A tyrosine on one of the target's helices, with methionines close by and charged side chains around it, marks the site studied here. The target is a GyrI-like domain-containing protein from Paenibacillus, and the binder is a 68-residue minibinder.

Target sequence: MEPIIVERQELKLIVLHAEQSGVDVRRAWSEIQQQLEIHEVNWVNRSMGYVIVPEWQWASGVKELWVGVETHSFEHIPERLDTKIIPAGMYMKVRCTGDRNHMMSIYASIDRWIREHEYERLSGHGSYSVEANRLQPVNPFHIPADVIEQFDYDIYVPVKSLHE

Starting binder: MSEKEEEELLKKLKEILVVFAKLGLGYYPFANYIDTVEDAINFIKIILEQMTPEEREKVFKEIKKALS

Co-folded model of the target and the binder:
Amino acid sequence: MEPIIVERQELKLIVLHAEQSGVDVRRAWSEIQQQLEIHEVNWVNRSMGYVIVPEWQWASGVKELWVGVETHSFEHIPERLDTKIIPAGMYMKVRCTGDRNHMMSIYASIDRWIREHEYERLSGHGSYSVEANRLQPVNPFHIPADVIEQFDYDIYVPVKSLHE
Amino acid sequence: MSEKEEEELLKKLKEILVVFAKLGLGYYPFANYIDTVEDAINFIKIILEQMTPEEREKVFKEIKKALS
Repeated sequence: MEPIIVERQELKLIVLHAEQSGVDVRRAWSEIQQQLEIHEVNWVNRSMGYVIVPEWQWASGVKELWVGVETHSFEHIPERLDTKIIPAGMYMKVRCTGDRNHMMSIYASIDRWIREHEYERLSGHGSYSVEANRLQPVNPFHIPADVIEQFDYDIYVPVKSLHE
Repeated sequence: MSEKEEEELLKKLKEILVVFAKLGLGYYPFANYIDTVEDAINFIKIILEQMTPEEREKVFKEIKKALS
């Protein structure tokens, strides 16, 4: 799919920290779901799950990720979980739908697309990229990362216009 | 190859991916789906295939410096 530029509203997340690996992301997803259930936390837009990437780390090596779900309120968050706000603003959005090679080709082309369309990535502290995962019909967090062969999720990369 | 040797190789392949990211020639994988040596090698190949010959030469010089 061709990337587009979108304006996003602020995204409020209940999150858990993870190391940069498919295994640890899935551990974190399982733990956050358990905590949300035990504490009867109401979260929203339950067809979506998120992986959050700190943009200030990617050119030096991403050391940490966050896995999360959307909420309307930060009241009554379980002690083991954290909160994160993804800033409102301009994002490059691309839908990653296809096989593993297609997924890799999407990531390989993101920087070039942004430069060619006169945008610049926001890489300062507090800027996040978002992987918005569809949990239906098949939840990818329930499948080991190295055996997934069909993908369907959205990638959001924070940008600013160089021509505005 | 032992599991420890595979882990060490994966770490070095990810260091190459950081070089690509520093040069703006490939987005370091957001997806938590690149966990194996085979995936990392395939991703590196895909990134290299999208480069011009000039970009590849620049990247190879930077990789040599990073690994020396």

All structures and outcomes here are computed, and none has been confirmed by experiment. Each step makes several replacements together in the template, the best binder so far, so their individual effects can only be inferred.

## Step 1: positions 43, 51 and 55

Problem: What do Phe43Tyr in helix 3, Met51Phe in a loop and Glu55Tyr in helix 4 do to the starting binder?

Solution: The variant is predicted to bind far worse, so the template stays. Binder Glu55 gives up its salt bridge to target Arg112, and neither Tyr55 nor Phe51 finds a steady partner. Binder Tyr43 keeps target Met104 and Ala108 but leaves Tyr107. The added aromatic bulk seems to buy nothing.

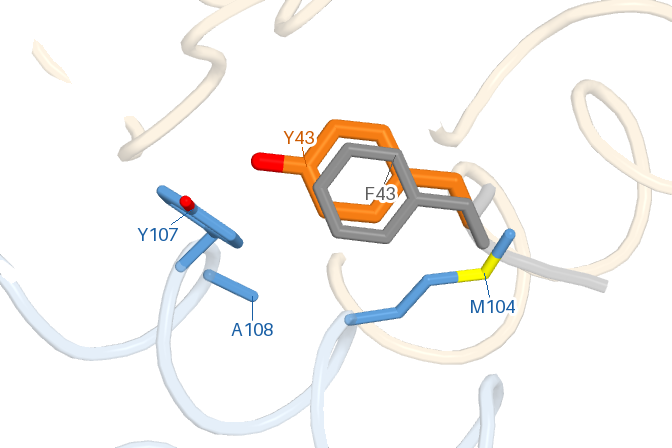
Phe43Tyr beside target Met104, Tyr107 and Ala108, with the old side chain gray, the new one orange and target residues blue, as in all close-ups. Only one of the repeated predictions is pictured each time, with dashes for its possible hydrogen bonds; only those that persist from model to model count as bonds in the text.

## Step 2: positions 21, 33 and 42

Problem: How do the helical replacements Ala21Gly, Tyr33Lys and Asn42Gly fare?

Solution: They are computed to be unfavorable. Binder Lys33 gains a salt bridge to target Glu131, but loses the tyrosine's hold on Ile148, Phe151 and Asn133. The glycines largely let go of target Trp58, Asn101 and Met104. The charge pair apparently cannot repay the lost packing.

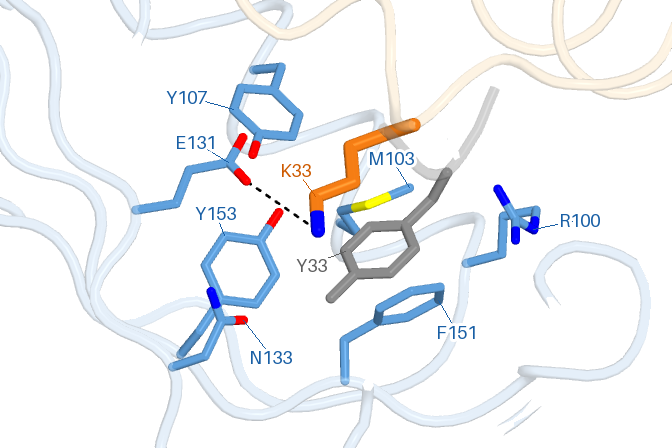
Tyr33Lys among target Arg100, Glu131, Asn133, Phe151 and Tyr153.

## Step 3: positions 30, 31 and 50

Problem: What follows from Phe30Arg and Ala31Leu in helix 2, with Gln50Lys in helix 3?

Solution: The result is expected to be a weaker binder. Binder Arg30 pairs with target Glu131 but leaves Val53, and Leu31 reaches target Gln20. Binder Lys50 loses the backbone hydrogen bond to target Arg112. Binder Asn32 also loses its bonds to target Arg26 and Glu131, so arginine may be displacing existing polar contacts.

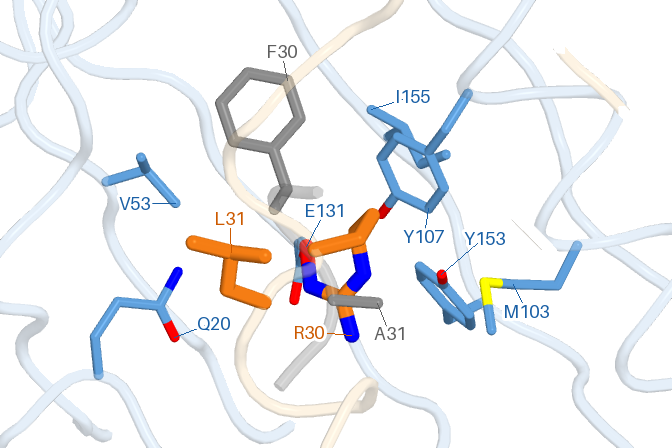
Phe30Arg and Ala31Leu near target Gln20, Val53, Tyr107 and Glu131.

## Step 4: positions 26, 31 and 35

Problem: What happens with Gly26Asn and Asp35His in the loops flanking helix 2, plus Ala31Leu within it?

Solution: This combination is computed to be strongly unfavorable. Binder Asn26 bonds to target Asp111, Leu31 meets target Gln20, and His35 trades the backbone of target Gly22 for that of Ala145. However, binder Gly24 and Tyr27 lose backbone bonds to target Arg115 and Tyr107. The loop may need glycine's flexibility.

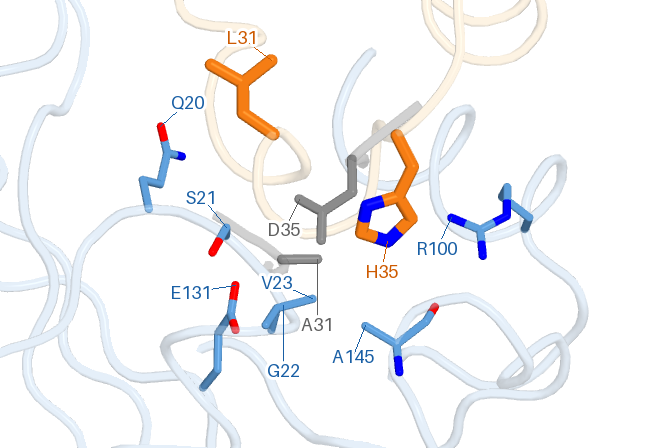
Asp35His and Ala31Leu with target Gln20, Gly22 and Ala145.

## Step 5: positions 22, 30 and 50

Problem: How does the binder respond to Lys22Arg, Phe30Arg and Gln50Gly, all in helices?

Solution: It is predicted to bind worse. Binder Arg30 again exchanges target Val53 for a salt bridge to Glu131. Binder Arg22 only grazes target Ala59, where lysine rested, and Gly50 gives up target Ala108 and the bond to Arg112. Thinner packing plausibly outweighs the new charge pair.

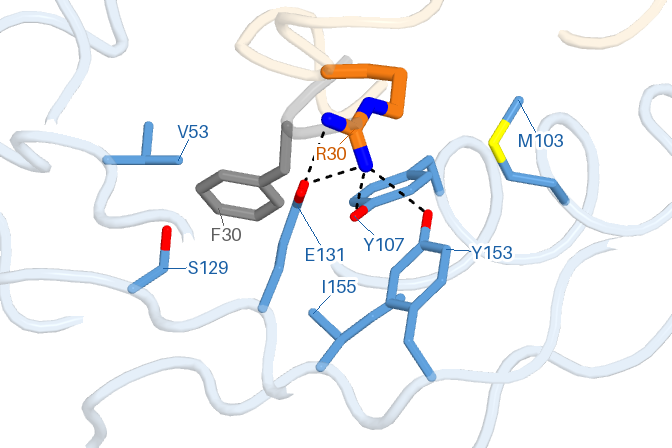
Phe30Arg near target Val53, Tyr107 and Glu131.

## Step 6: positions 27, 32 and 47

Problem: What comes of Tyr27Asp in the loop before helix 2, Asn32Gln in helix 2 and Ile47Ser in helix 3?

Solution: The variant is expected to be a stronger binder and becomes the template. Binder Asp27 keeps the backbone bond to target Tyr107 and forms a salt bridge with Arg121. That may offset the loss of the ring's contacts and the like charge of nearby target Asp111. The longer Gln32 retains its partners and adds a backbone bond to target Gly22, while Ser47 mostly withdraws from target Ala108.

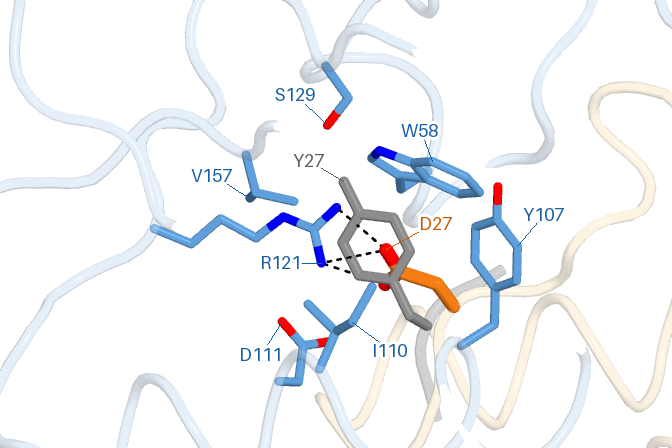
Tyr27Asp among target Trp58, Tyr107, Asp111 and Arg121.

## Step 7: positions 18, 22 and 30

Problem: What is the effect of Val18Asp and Lys22Leu in helix 1, with Phe30Tyr in helix 2?

Solution: The set is computed to be unfavorable. Binder Phe30 hardly meets the target in this template, whereas Tyr30 lies against target Val53, Trp58, Val62 and Tyr107. Yet binder Asp18 loosens from target Ser60 and Gly61, and Leu22 leaves Ala59. The cost may lie in helix 1.

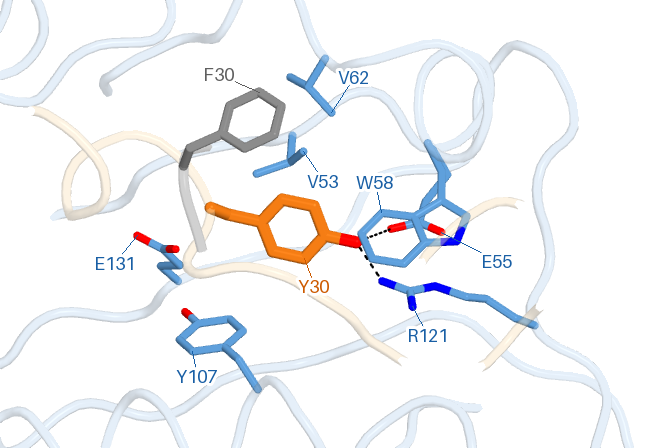
Phe30Tyr near target Val53, Trp58, Val62 and Tyr107, with the old binder laid onto the new pose.

## Step 8: positions 36, 46 and 55

Problem: Where do Thr36Lys in a loop, Ile46Asn in helix 3 and Glu55Gln in helix 4 lead?

Solution: The product is expected to be a much weaker binder. Binder Ile46 sits against target Asn101, Met104 and Ser105, but the polar Asn46 only brushes Asn101. Neutral Gln55 cannot keep the salt bridge to target Arg112. Binder Lys36 stays marginal, so the other losses are likelier causes.

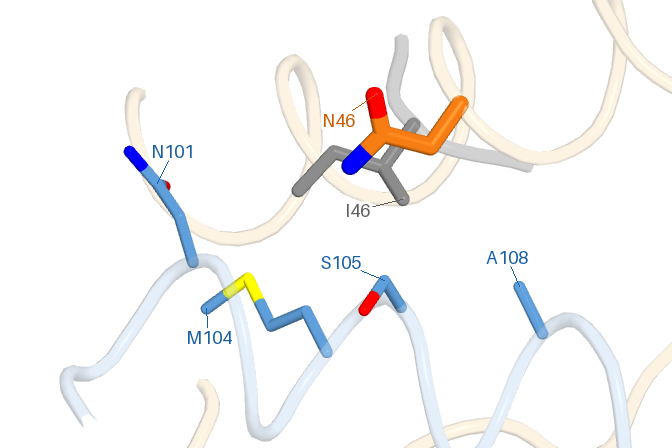
Ile46Asn beside target Asn101, Met104 and Ser105.

## Step 9: positions 18, 28 and 46

Problem: How do Val18Phe, Tyr28Ile and Ile46Gln, each in a different helix, turn out?

Solution: Together they are computed to be highly unfavorable. Binder Ile28 has no hydroxyl and loses tyrosine's bonds to the backbone of target Trp58 and Val62. Binder Gln46 bonds to the backbone of target Asn101 and Ser105 but abandons Met104, probably a poor exchange. Binder Phe18 shifts from target Ser60 toward Val62.

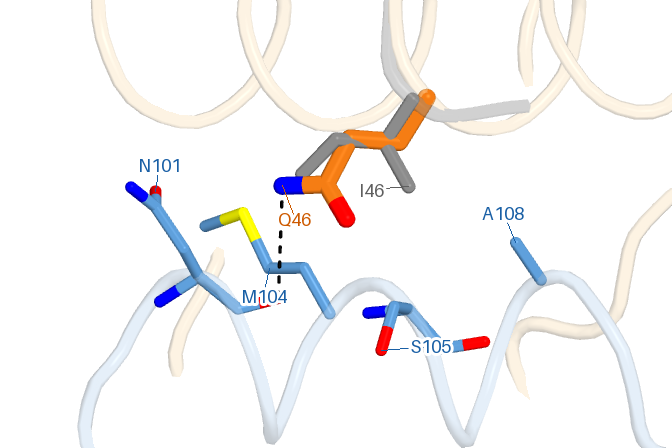
Ile46Gln with target Asn101, Met104, Ser105 and Ala108.

## Step 10: positions 30, 33 and 39

Problem: What do Phe30Met and Tyr33Lys in helix 2 bring, along with Asp39Glu in helix 3?

Solution: The design is predicted to bind much worse. Its pose shifts, and although binder Met30 reaches target Met104 and Tyr107, Lys33 leaves the pocket of target Met103, Phe151 and Tyr153. Binder Glu39 loses the salt bridge to target Arg100 despite keeping its charge, suggesting that length matters.

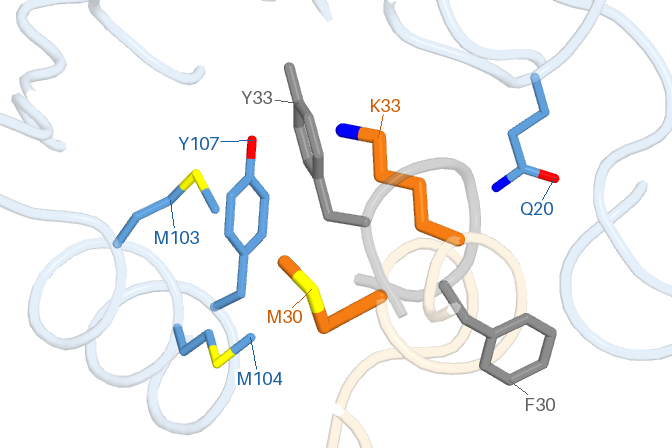
Tyr33Lys and Phe30Met near target Gln20, Met103, Met104 and Tyr107, with the old binder laid onto the new pose.

## Step 11: positions 21, 29 and 30

Problem: What results from Ala21Ser in helix 1, with Pro29Ala and Phe30Ile in helix 2?

Solution: This variant is predicted to bind better and is carried forward as the template. Binder Ile30 settles against target Met103, Met104 and Tyr107, taking over the surface that binder Pro29 covered. The small Ala29 may make room for this nonpolar fit. Binder Tyr28 gains a backbone bond to target Gln20, while binder Ser21 still rests on target Trp58.

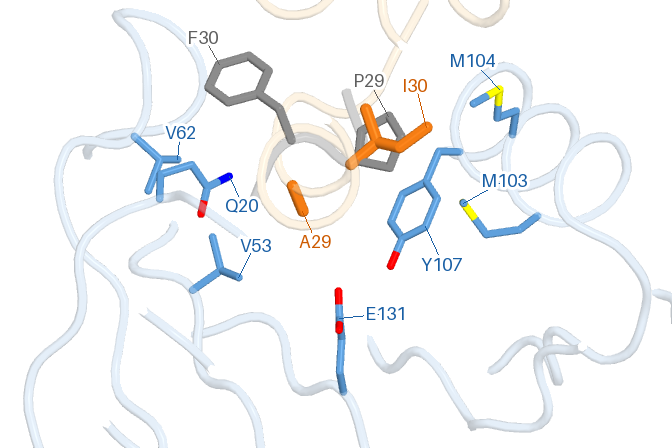
Phe30Ile and Pro29Ala with target Gln20, Met103, Met104 and Tyr107.

## Step 12: positions 27, 30 and 31

Problem: What do Asp27Tyr, Ile30Tyr and Ala31Tyr do in and just before helix 2?

Solution: They are expected to give a weaker binder. Binder Tyr27 regains hydrogen bonds to target Glu55 and Ser129 but forfeits the Arg121 salt bridge. Binder Tyr31 moves from target Gln20 to Val53 and Leu65, and Tyr30 has no stable partner. The rings seem to displace the compact fit against the target's methionines.

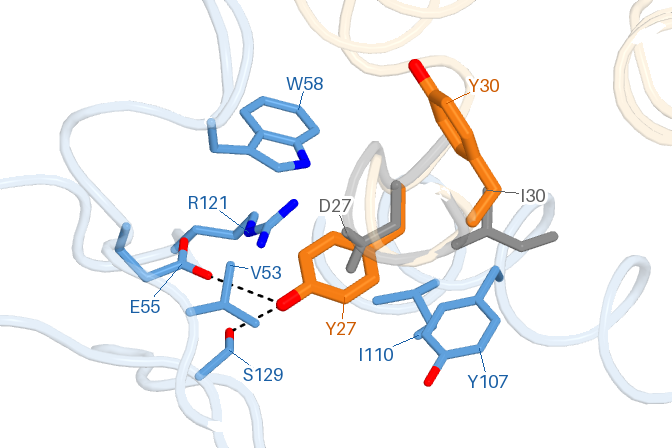
Asp27Tyr and Ile30Tyr near target Glu55, Tyr107, Arg121 and Ser129.

## Step 13: positions 29, 33 and 55

Problem: How does the template take Ala29Gly and Tyr33Met in helix 2, with Glu55Arg in helix 4?

Solution: The change is computed to be very unfavorable. Binder Met33 stays in the pocket but loses contact with target Tyr107 and the hydrogen bond to Glu131. Binder Arg55 breaks the salt bridge to target Arg112, which now presumably repels it. Binder Gly29 adds a backbone bond to target Gln20, apparently too little to compensate.

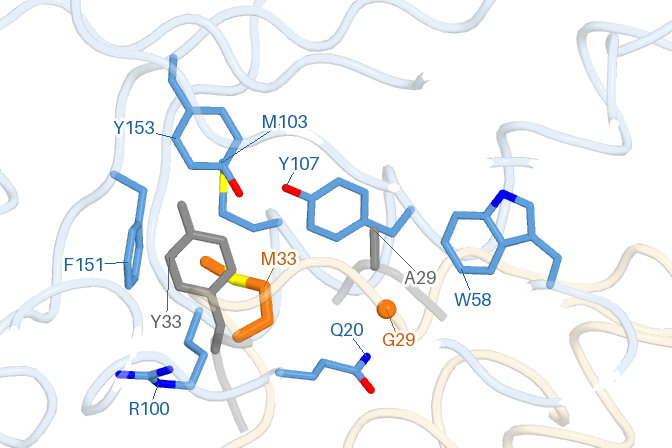
Tyr33Met and Ala29Gly with target Gln20, Tyr107, Phe151 and Tyr153.

## Step 14: positions 26, 46 and 47

Problem: What about Gly26Ser in a loop, with Ile46Val and Ser47Pro in helix 3?

Solution: The variant is predicted to bind far worse. No reliable pose emerges, so contacts cannot explain the result. Proline may distort helix 3 where binder Ile46 meets target Met104, and serine may restrict the loop near target Tyr107.

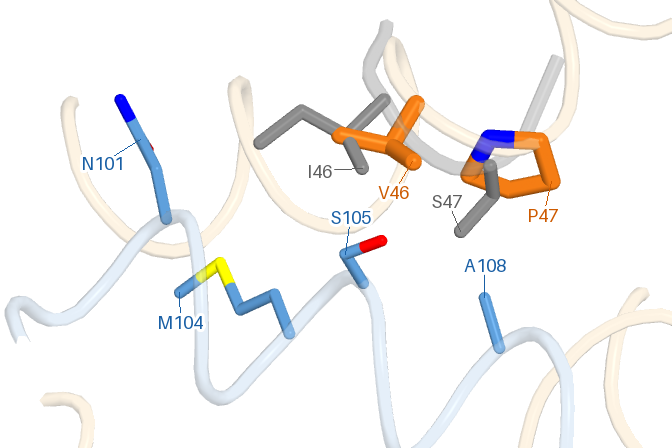
Ile46Val and Ser47Pro with target Asn101, Met104, Ser105 and Ala108.

## Step 15: positions 29, 46 and 50

Problem: What is the outcome of Ala29Leu in helix 2, with Ile46Leu and Gln50Ser in helix 3?

Solution: The design is expected to be a far weaker binder. Binder Leu46 keeps only target Met104, hinting that shape matters as well as hydrophobicity. The short Ser50 loses the bond to the backbone of target Ser105. Binder Leu29 reaches target Val53, Tyr107 and Ser129, but its bulk may be what draws neighboring Tyr28 off target Gln20.

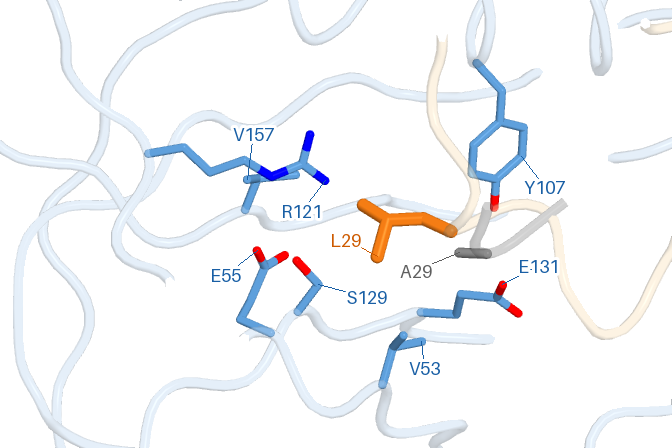
Ala29Leu among target Val53, Tyr107 and Ser129.

## Step 16: positions 22, 30 and 39

Problem: How do the helical replacements Lys22Phe, Ile30Asn and Asp39Gly work out?

Solution: They are computed to be strongly unfavorable. Binder Asn30 bonds to target Glu131 but deserts Met103, Met104 and Tyr107, a surface that probably prefers a nonpolar partner. Binder Gly39 removes the salt bridge to target Arg100. Binder Phe22 remains peripheral, like the lysine it replaces.

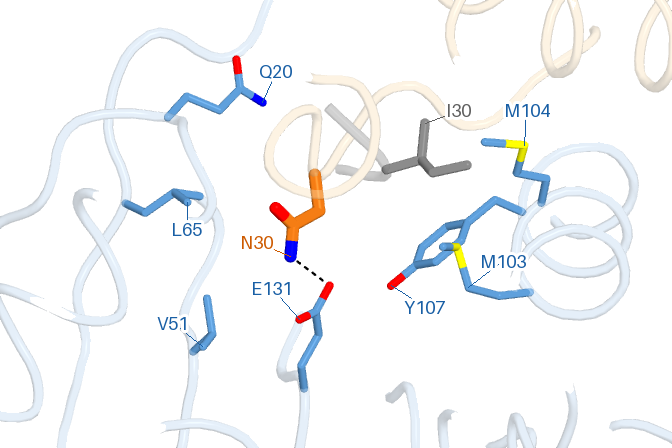
Ile30Asn near target Met103, Met104, Tyr107 and Glu131.

## Step 17: positions 18, 27 and 42

Problem: What follows Val18Asp in helix 1, Asp27Ser in a loop and Asn42Ile in helix 3?

Solution: The variant is predicted to bind worse. Binder Ser27 offers target Arg121 a neutral hydrogen bond in place of a salt bridge. Binder Asp18 again slackens against target Ser60 and Gly61, and Ile42 keeps target Met104 but cannot bond to Asn101. Each loss could contribute.

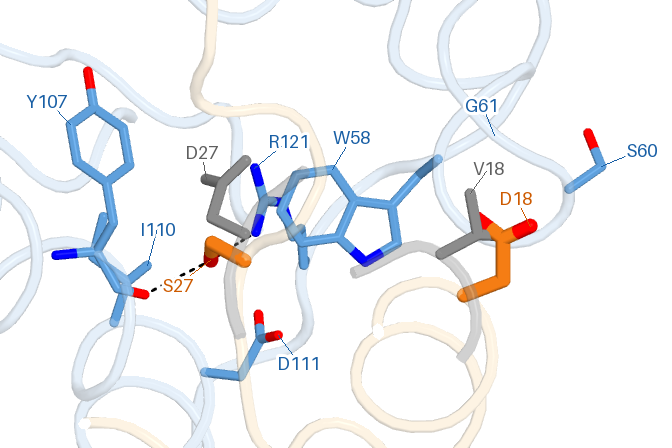
Asp27Ser and Val18Asp with target Ser60, Gly61, Tyr107 and Arg121.

## Step 18: positions 22, 30 and 33

Problem: What does the binder make of Lys22Arg in helix 1, with Ile30Thr and Tyr33Phe in helix 2?

Solution: It is expected to be a weaker binder. Without a hydroxyl, binder Phe33 loses the bond to target Glu131, and it also leaves Phe151 and Tyr153. The more polar Thr30 slips from target Met103 and Met104 toward Val53. Binder Arg22 changes little, so helix 2 is the likelier source.

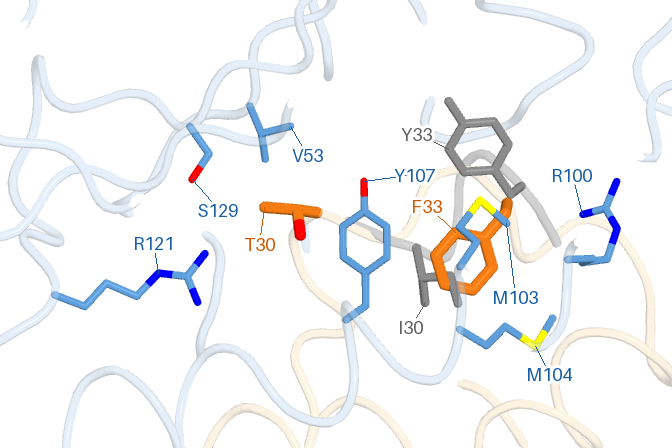
Tyr33Phe and Ile30Thr near target Val53, Met103, Met104 and Tyr107.

## Step 19: positions 27, 29 and 35

Problem: How do Asp27Tyr and Asp35Ser in the loops fare, with Ala29Phe in helix 2?

Solution: The combination is computed to be unfavorable. Binder Phe29 lies against target Tyr107 and Ser129, possibly crowding out Tyr27, which makes no lasting contact. Binder Ser35 touches target Asp146 but loses aspartate's bonds to the backbone of target Gly22 and Val23.

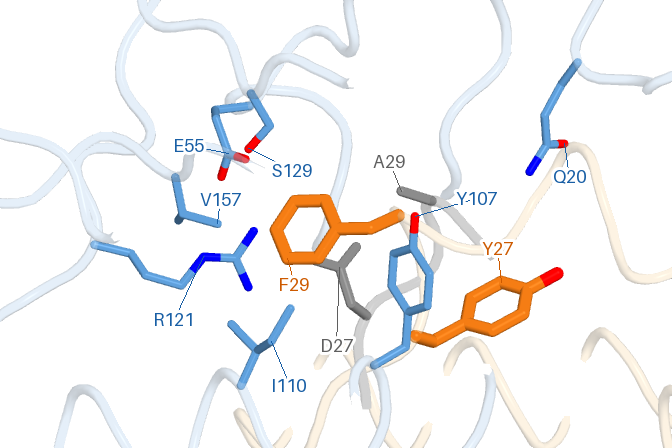
Ala29Phe and Asp27Tyr with target Tyr107, Arg121 and Ser129.

## The resulting design

The best design overall comes from step 11 and carries Ala21Ser, Tyr27Asp, Pro29Ala, Phe30Ile, Asn32Gln and Ile47Ser. It is predicted to bind far better than the starting binder, with a confidently modelled interface.

Final binder: MSEKEEEELLKKLKEILVVFSKLGLGDYAIAQYIDTVEDAINFIKISLEQMTPEEREKVFKEIKKALS

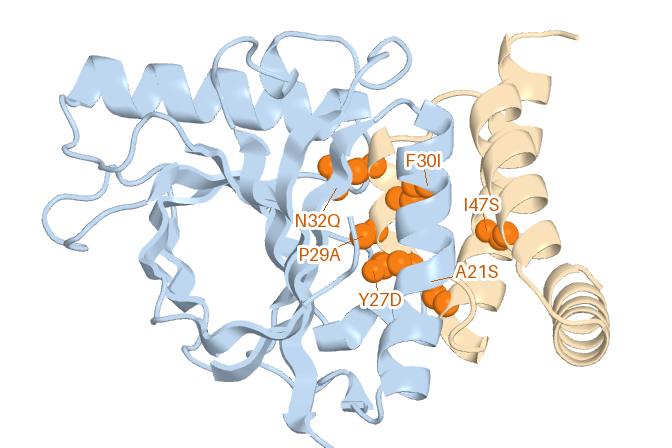
The final complex, with the target pale blue, the binder pale orange and side chains that differ from the start as orange spheres.

## What this target wants

The predictions favor a nonpolar core against the target helix bearing Met103, Met104 and Tyr107, supplied by binder Ile30, Phe43 and Ile46. Binder position 33 does best as tyrosine, with its ring against target Phe151 and Tyr153 and its hydroxyl bonded to Glu131.

Around this core, they favor acidic side chains facing the target's arginines: binder Asp27 to Arg121, Asp39 to Arg100 and Glu55 to Arg112. Binder Tyr28, Gln32 and Asp35 hold the target stretch from Gln20 to Val23, while Asn42 and Gln50 bond to target Asn101 and Ser105. Binder Val18 covers target Ser60 and Gly61.

Because the replacements come in groups, the cautions are inferences. The predictions favor keeping glycine at binder position 26 and alanine at 29. They weigh against polar residues or tyrosine at 30, even conservative changes at 33 or 46, proline within helix 3, and giving up those salt bridges.